The target is a bacterial protein containing a DUF1844 domain. The site considered here is a mostly helical surface, with a mix of hydrophobic, polar and charged side chains, and a loop that lies beside it.

Target sequence: MAENFDQEKKNEVLFLQLIMTFETAAWQQMGKLKNPLTNKIEKDLEQARLSIDMLDMIKAKTEGSRTPNETKVLERILSQLKINFVEELEKERKQKAESEKKTEEKGEKKEQKSPNEKSKAQKSKDKKENN

The binder is a 94-residue minibinder that meets this site with its first two helices and the loop between them.

Starting sequence: SEEEDALEDFEDAVEDAIGQFKTKIGFLTMQHRKIVVILRADEGYSDAGQGEMVAIVLKNFKAFVRAAFRNHLRKLANIVADYKEDLREARANN

This is the structural model for those sequences.
């Protein structure tokens, strides 16, 4: 009885430390915290998703077995991480779309400027390049 | 010179190791503070029960800090060993 009670306190400490390990990893992978092993901010949203998936898995497999405090903390962590993850995914999607649009505009301006200049330069280059 | 390059590499490696150690301690301290707050808010336990859990966390924090310090010293020892090797090679080439 007393030995089991002491183990439950130890298990709560260890459970919280376990879920905070994945929480910290997810924050680092979303670019919100430095990586202590490299002393750098290293964003990787694919890895952040895996860290969040691990927390979702832990929640599912421990359903009915957690203390109320463990449940409260885990649900808060998952909510905060998922909101931020969606925001970071949207930022990445927007930045990629803007970069692709900017590259298309630059290419179109180059072609519009180049047709007249390209015709003159291409005649000269075609003679030299066909060497 | 090769000796001056070796010294610069050594100094840069030491500075980087110190920065990594400081960052690691900062993370450990932040995690410790968060867990203590969480445990002190656990209404499923009395003040005494919360205190027992905080004592476990403190024991674990001390172990994590000791491990971080040992790893830091090991990294510094490796940096010193690399520097000694670089100096030996530089002197053999001159």
């Amino acid at each position: 009885m007393a030995e089991n009670f002491d183990q439950e306190k130890k298990n709560e400490v260890l459970f919280l430390q376990l879920i905070m390990t994945f929480e910290t990893a997810a924050w680092q992978q979303m670019g919100k915290l430095k990586n202590p092993l490299t002393n750098k901010i290293e964003k990787d949203l694919e890895q952040a998703r895996l860290s969040i998936d691990m927390l979702d898995m832990i929640k599912a497999k421990t359903e009915g077995s957690r203390t109320p405090n463990e449940t409260k903390v885990l649900e808060r962590i998952l909510s905060q991480l998922k909101i931020n993850f969606v925001e970071e995914l949207e930022k990445e999607r927007k930045q990629k779309a803007e970069s692709e649009k900017k590259t298309e505009e630059k290419g179109e301006k180059k072609e519009q400027k180049s047709p007249n200049e390209k015709s003159k330069a291409q005649k000269s280059k075609d003679k030299k390049e066909n060497n | 010179s090769e000796e001056e390059d070796a010294l610069e590499d050594f100094e840069d490696a030491v500075e980087d190791a110190i920065g990594q150690f400081k960052t690691k301690i900062g993370f450990l301290t932040m995690q410790h503070r968060k867990i203590v707050v969480i445990l002190r808010a656990d209404e499923g336990y009395s003040d005494a029960g919360q205190g027992e859990m905080v004592a476990i966390v403190l024991k674990n924090f001390k172990a994590f800090v000791r491990a971080a310090f040992r790893n830091h010293l090991r990294k510094l020892a490796n940096i010193v060993a690399d520097y000694k090797e670089d100096l030996r090679e530089a002197r053999a080439n001159n």

Every structure and binding outcome here is a computer prediction, not a measurement. Each step makes one or two swaps in the best design so far. Target residues are always labelled as such, and all others belong to the binder.

## Step 1: Q31M+K34Y

Q31 and K34, on helix 1, both rest against target M20. Q31 also hydrogen bonds to that residue's backbone and to target T24, while K34 forms a salt bridge with target E23.

The predicted binding call for Q31M+K34Y is a loss. The variant has no reliable bound structure to inspect, but removing both hydrogen bonding and a charge pair is a plausible cause. The starting design stays.

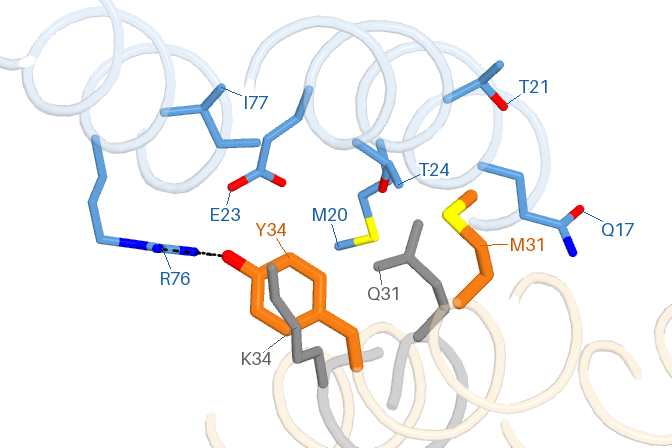
Q31M+K34Y near target M20, E23 and T24, with old side chains in gray, new ones in orange and target residues in blue. Dashes in these pictures mark polar contacts in a single prediction; the text counts only contacts that most of the models share.

## Step 2: I38R

I38, further along helix 1, nestles against target L16 and V73.

Carrying I38R, the binder is predicted to attach less firmly. Its placement is uncertain, though a long, charged arginine probably makes a poor partner for two hydrophobic side chains.

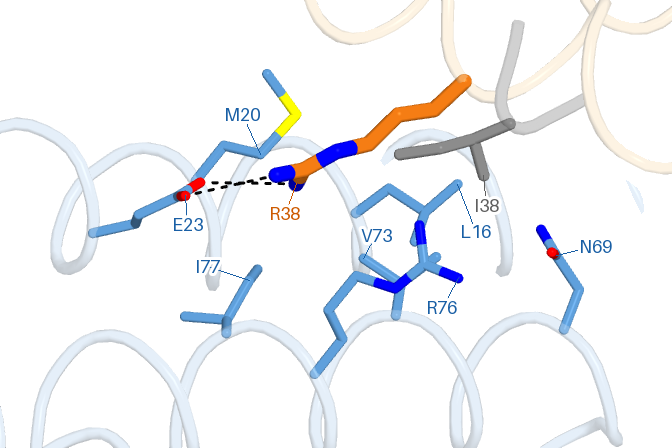
I38R beside target L16, V73 and R76.

## Step 3: I35W+I56W

I35 on helix 1 touches target Q17 and M20, and I56 on helix 2 touches target K10 and V13.

I35W+I56W is expected to weaken binding. No dependable complex emerges. Tryptophan may be too bulky to fit between closely packed helices, although either swap could be responsible.

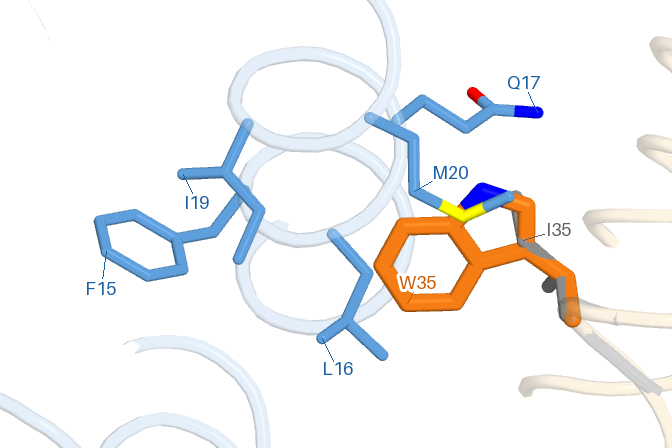
I35W, overlaid on the earlier design's pose, near target L16, Q17 and M20.

## Step 4: T23V+I35Q

T23 on helix 1 leans on P36 and hydrogen bonds to N39, both in the target's loop. I35 lies against target Q17 and M20.

Of the starting design and the T23V+I35Q variant, the better predicted binder is the starting design, by a wide margin. The new contacts are unresolved. Valine lacks threonine's hydroxyl and glutamine brings a polar amide to a packing position, so both swaps may cost something.

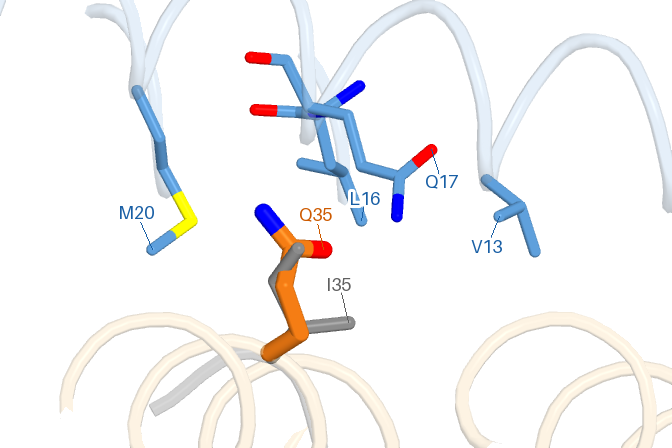
I35Q, placed on the earlier design's pose, with target L16, Q17 and M20.

## Step 5: T23W+L39H

T23 contacts target P36 and N39, while L39, late in helix 1, sits against target L16.

With T23W+L39H, the binder is predicted to bind worse. It cannot be placed with confidence. A large ring against the target's loop and a more polar side chain against leucine are both possible causes.

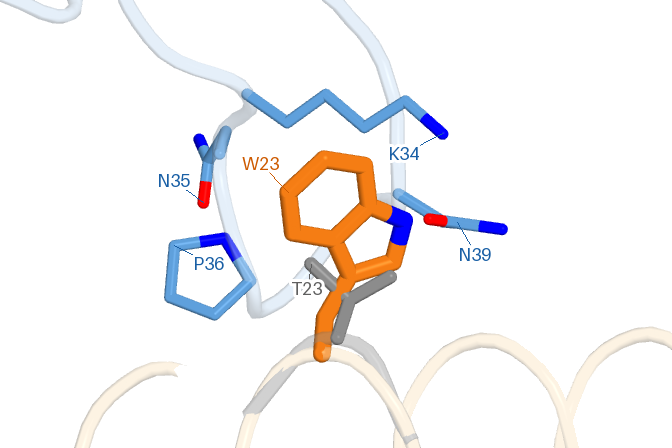
T23W, superimposed on the earlier design's pose, beside target N35, P36 and N39.

## Step 6: I38N

This swap puts a small amide in place of I38, the partner of target L16 and V73.

The computed verdict on I38N is a large loss in binding. There is no trustworthy structure, but arginine and asparagine have now each fared poorly here on their own, which suggests that this patch needs a hydrophobic partner.

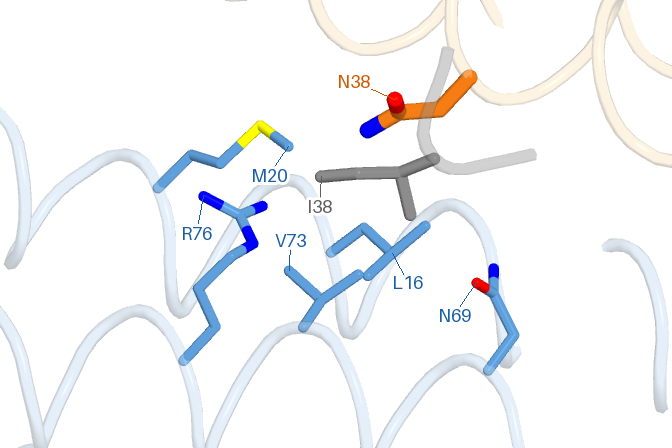
I38N near target L16, N69 and V73.

## Step 7: K24V+E52R

K24 on helix 1 touches target P36. E52 on helix 2 forms a salt bridge with target K9, but also lies near the like charge of target D6.

With K24V+E52R in place, the binder is expected to hold on less firmly. How it would sit is unclear. Reversing the charge facing target K9 may hurt, though the effect of K24V cannot be separated out.

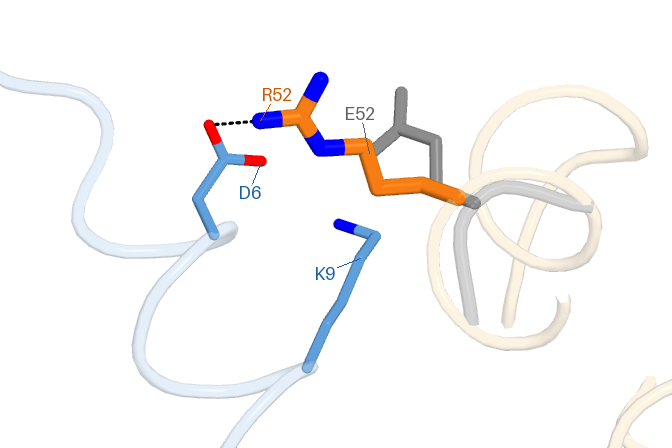
E52R with target D6 and K9.

## Step 8: Q20Y+M53F

Q20 on helix 1 only grazes the target's loop, from P36 to N39. M53 on helix 2 lies across target K9, E12 and V13.

Q20Y+M53F is predicted to reduce binding, so the starting design remains the best so far. The bound arrangement is uncertain. A rigid ring may fit less well than flexible methionine, or the tyrosine may crowd the loop.

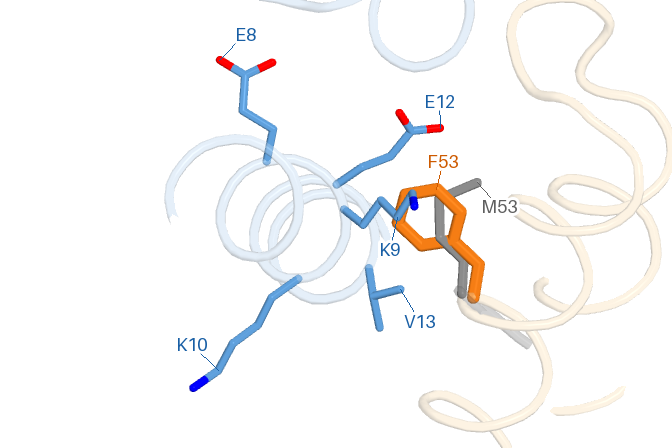
M53F, overlaid on the earlier design's pose, near target K9, E12 and V13.

## Step 9: D16L+F27I

Both positions are on helix 1. D16 makes no lasting contact, while F27 lies along the target's loop, from L33 to P36.

Between the starting design and the D16L+F27I variant, the predicted binding favors the variant. I27 now touches target T24, and the binder's M30 settles against target L33. L16 still has no steady partner. A smaller side chain at position 27 may let the helix seat better, but leucine at 16 could also help by favoring helix formation. Both swaps are carried forward.

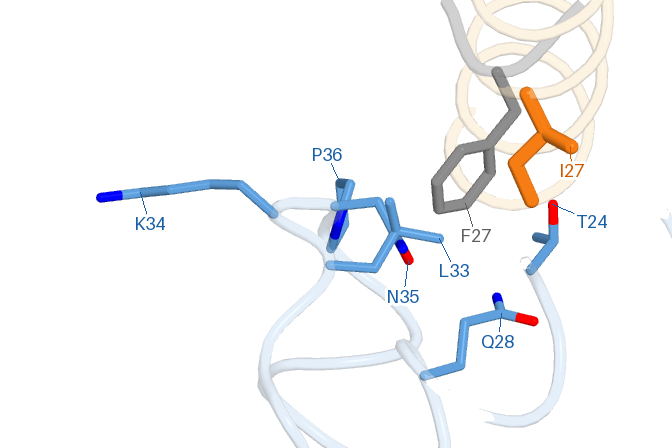
F27I among target T24, Q28, L33 and P36.

## Step 10: I35V+M53R

I35 meets target Q17 and M20, and M53 spans target K9, E12 and V13.

If I35V+M53R is made, the binder is expected to bind about equally well. V35 keeps its partners and adds target L16, while R53 stays against target K9 and V13 and forms a salt bridge with target E12. Other contacts appear around the target's loop, but Q31 loses its hydrogen bond to target T24 and Y45 leaves target K9. Gains and losses may cancel, and neither swap is kept.

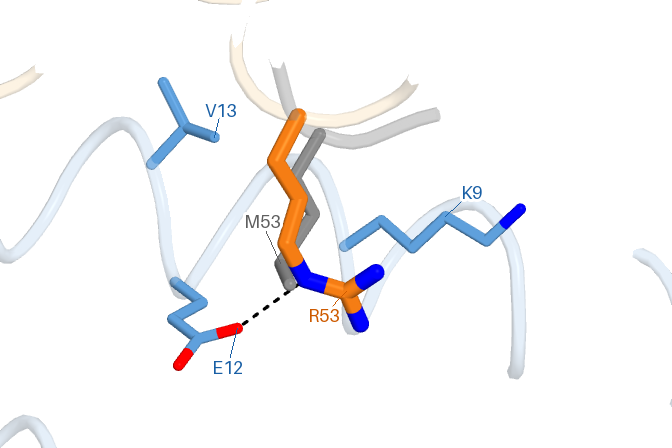
M53R beside target K9, E12 and V13.

## Step 11: V57A

V57, on helix 2, presses against target V13.

The predicted call for V57A is a large gain in binding, and the swap is kept. A57 only brushes target V13 and Q17, and the new contacts appear at the far end of the interface. Q20 meets target P36 and hydrogen bonds to the backbone of target L37, while T23 reaches target K34.

Valine may have been acting as a wedge, so that trimming it lets the whole binder settle. Alanine's strong preference for helices could contribute too.

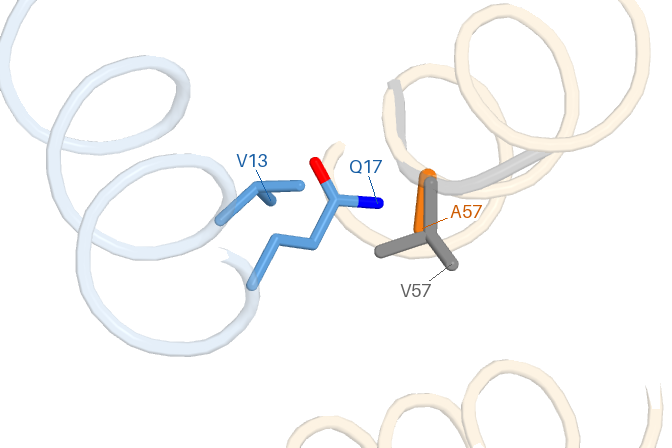
V57A near target V13 and Q17, with the old binder laid onto the new pose.

## Step 12: D9T+Y45I

D9 on helix 1 has no steady partner on the target. Y45, in the binder's connecting loop, rests on target F5 and K9.

Carrying D9T+Y45I, the binder is predicted to grip less firmly. Neither new residue holds a contact, and L39 parts from target V13 and L16, although I56 picks up target K9. Losing tyrosine's broad ring seems the likelier cause, but threonine may also make helix 1 less stable. Both swaps are dropped.

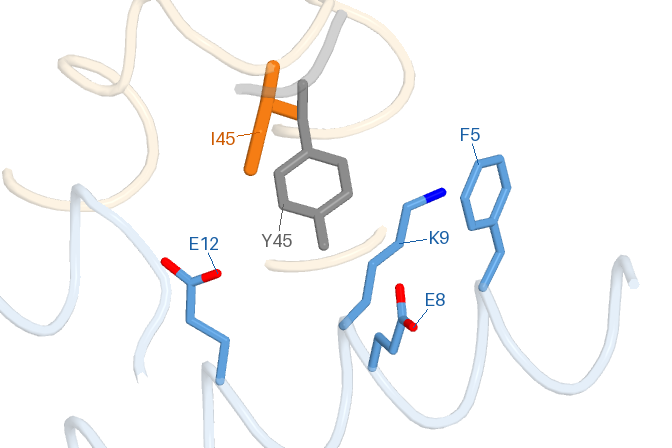
Y45I with target F5, K9 and E12.

## Step 13: K34R

The binder's K34 lies against target M20 and pairs its charge with target E23.

K34R is expected to leave binding about as it is. Arginine makes the same two contacts, which suggests that a long side chain with a positive tip is what matters. Lysine stays.

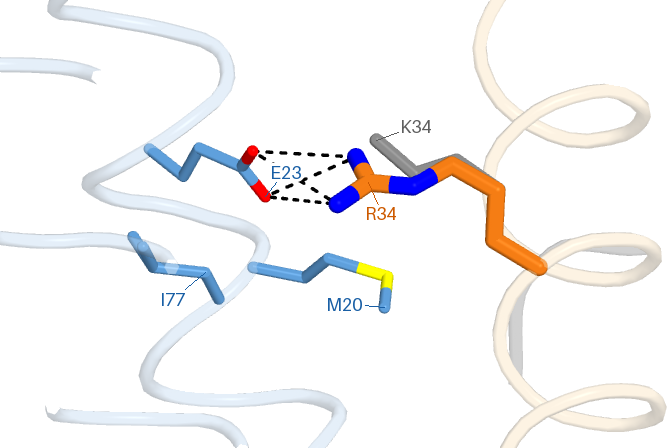
K34R beside target M20 and E23.

## Step 14: E52K+M53V

E52 pairs with target K9 and sits close to target D6. Its neighbor M53 covers target K9, E12 and V13.

Of the best design so far and the E52K+M53V variant, the former is by far the better predicted binder. K52 trades the salt bridge to target K9 for one to target D6, and V53 reaches only target K9. Despite new contacts elsewhere, Q20, L39 and Y45 lose their packing on target P36, V13 and F5, respectively. Valine is probably too short for this spot, and lysine puts a like charge beside target K9, so either swap may contribute.

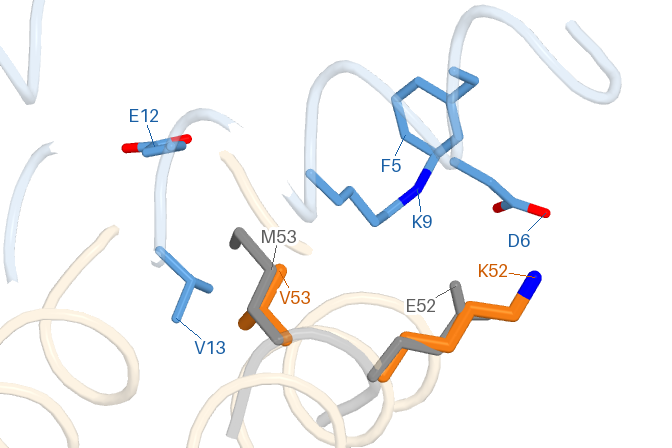
E52K+M53V near target D6, K9, E12 and V13.

## Step 15: I35L+F64A

In the best design so far, I35 touches target L16, Q17 and M20. F64, on helix 2, just skims target Q17.

With I35L+F64A, the binder is predicted to bind better, and both swaps are carried forward. L35 keeps the same three partners and A64 has none. Q20 and K24 lose their packing on target P36, as does L39 on target L16, so the contacts do not explain the gain. Leucine may suit the helix better, or removing a little-used ring may help.

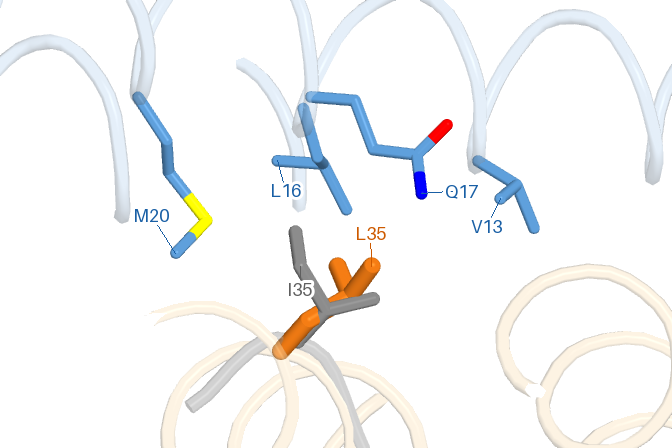
I35L among target L16, Q17 and M20.

## Step 16: K34I+M53H

The binder's K34 touches target M20 and bridges to target E23, while M53 lies over target K9, E12 and V13.

The computed result for K34I+M53H is a large loss in binding, with no reliable picture of the complex. Isoleucine cannot form the salt bridge, and histidine lacks methionine's flexible reach. Either could explain the drop, and neither is kept.

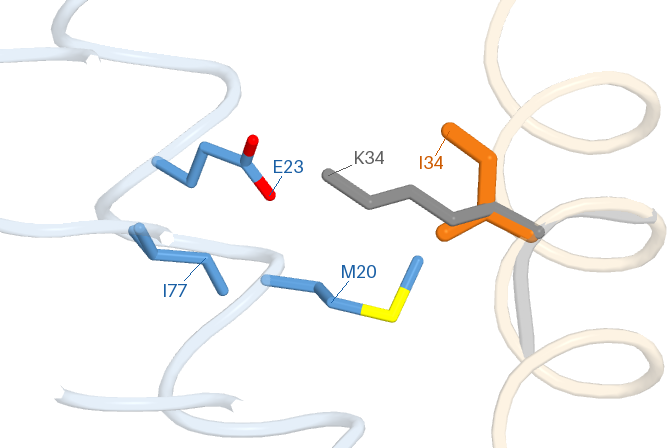
K34I, placed on the earlier design's pose, with target M20, E23 and I77.

## Step 17: I38L+Y45P

I38 sits against target L16 and V73, and Y45 now rests on target K9 alone.

Bearing I38L+Y45P, the binder is expected to attach less firmly, so the pair is set aside. L38 keeps target V73 and gains a backbone hydrogen bond to target N69, but loses target L16. P45 makes no lasting contact. The lost packing at either position may be the cause, and proline may also reshape the binder's loop.

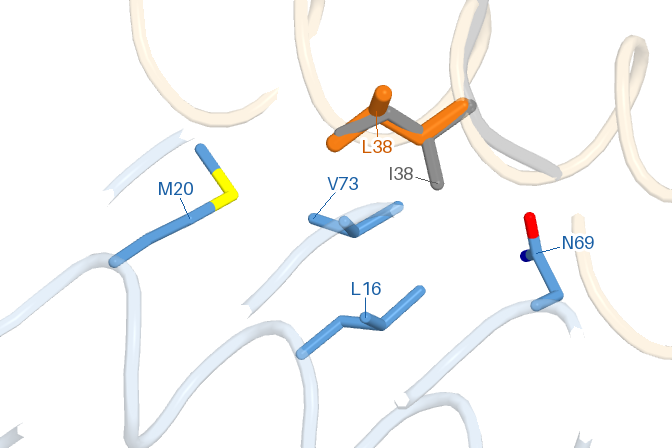
I38L near target L16, N69 and V73.

## Step 18: T23Q

T23 fits against target K34 and P36 and hydrogen bonds to target N39.

T23Q is predicted to weaken binding. Glutamine still touches target P36, but hydrogen bonds to target N35 instead. Q20 loses its bond to the backbone of target L37, and M30 comes off target L33. The longer side chain appears to disturb its neighbors' fit along the loop, and threonine stays.

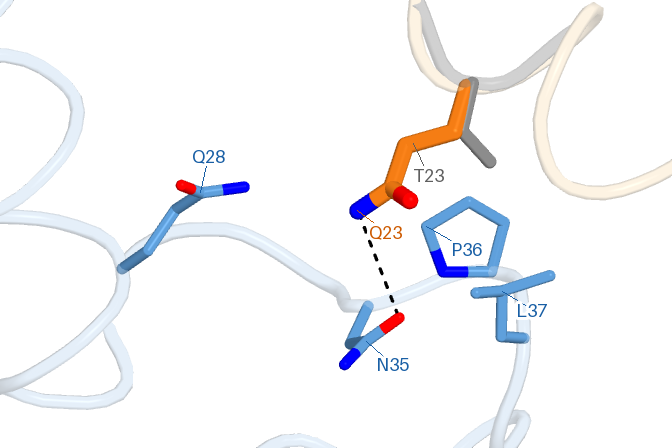
T23Q beside target N35, P36 and L37, with the old binder laid onto the new pose.

## Step 19: F21Y+D47E

Neither F21 on helix 1 nor D47 on helix 2 is in steady contact with the target.

Between the best design so far and the F21Y+D47E variant, neither is clearly the better predicted binder. The new residues also stay off the target, which probably explains why these conservative swaps matter so little. They are not kept.

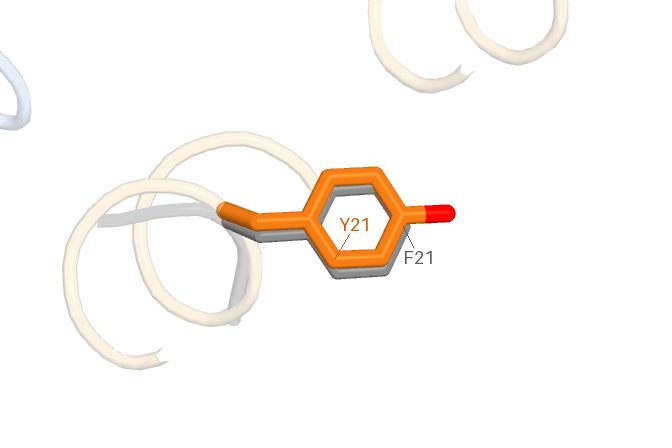
F21Y, with no target residue close enough to be drawn.

## The best design

The best design overall carries D16L+F27I+I35L+V57A+F64A. It is predicted to bind far better than the starting design, and its interface is modelled with confidence.

Final sequence: SEEEDALEDFEDAVELAIGQFKTKIGILTMQHRKLVVILRADEGYSDAGQGEMVAIALKNFKAAVRAAFRNHLRKLANIVADYKEDLREARANN

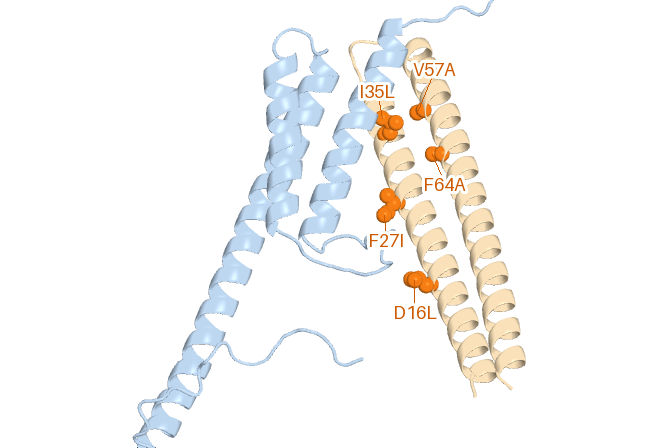
The final complex, with the target in pale blue, the binder in pale orange and the side chains that differ from the start as orange spheres.

## What this target wants

The predictions favor medium-sized hydrophobic side chains in the middle of the interface, where L35, I38, L39 and I56 cover target V13, L16, M20 and V73. The clearest evidence is at position 38, where a charged or polar replacement alone lowers predicted binding. Position 57 does much better with alanine than with valine, even though alanine touches less.

Around that center, the favored design has Q31 hydrogen bonding to target T24, lysine or arginine at 34 facing target E23, and E52 and Y45 against target K9. Position 53 seems to need a long, flexible side chain: methionine serves and arginine appears tolerated, while variants with phenylalanine, valine or histidine fall behind. Apart from K34R, these readings come from paired swaps and are less certain.

At the target's loop, the predictions prefer compact threonine to glutamine at 23, with Q20, I27 and M30 making the surrounding contacts. Across the site, they argue against bulky rings at snug positions, polar groups on the patch formed by target L16 and V73, and giving up the salt bridges to target E23 and K9.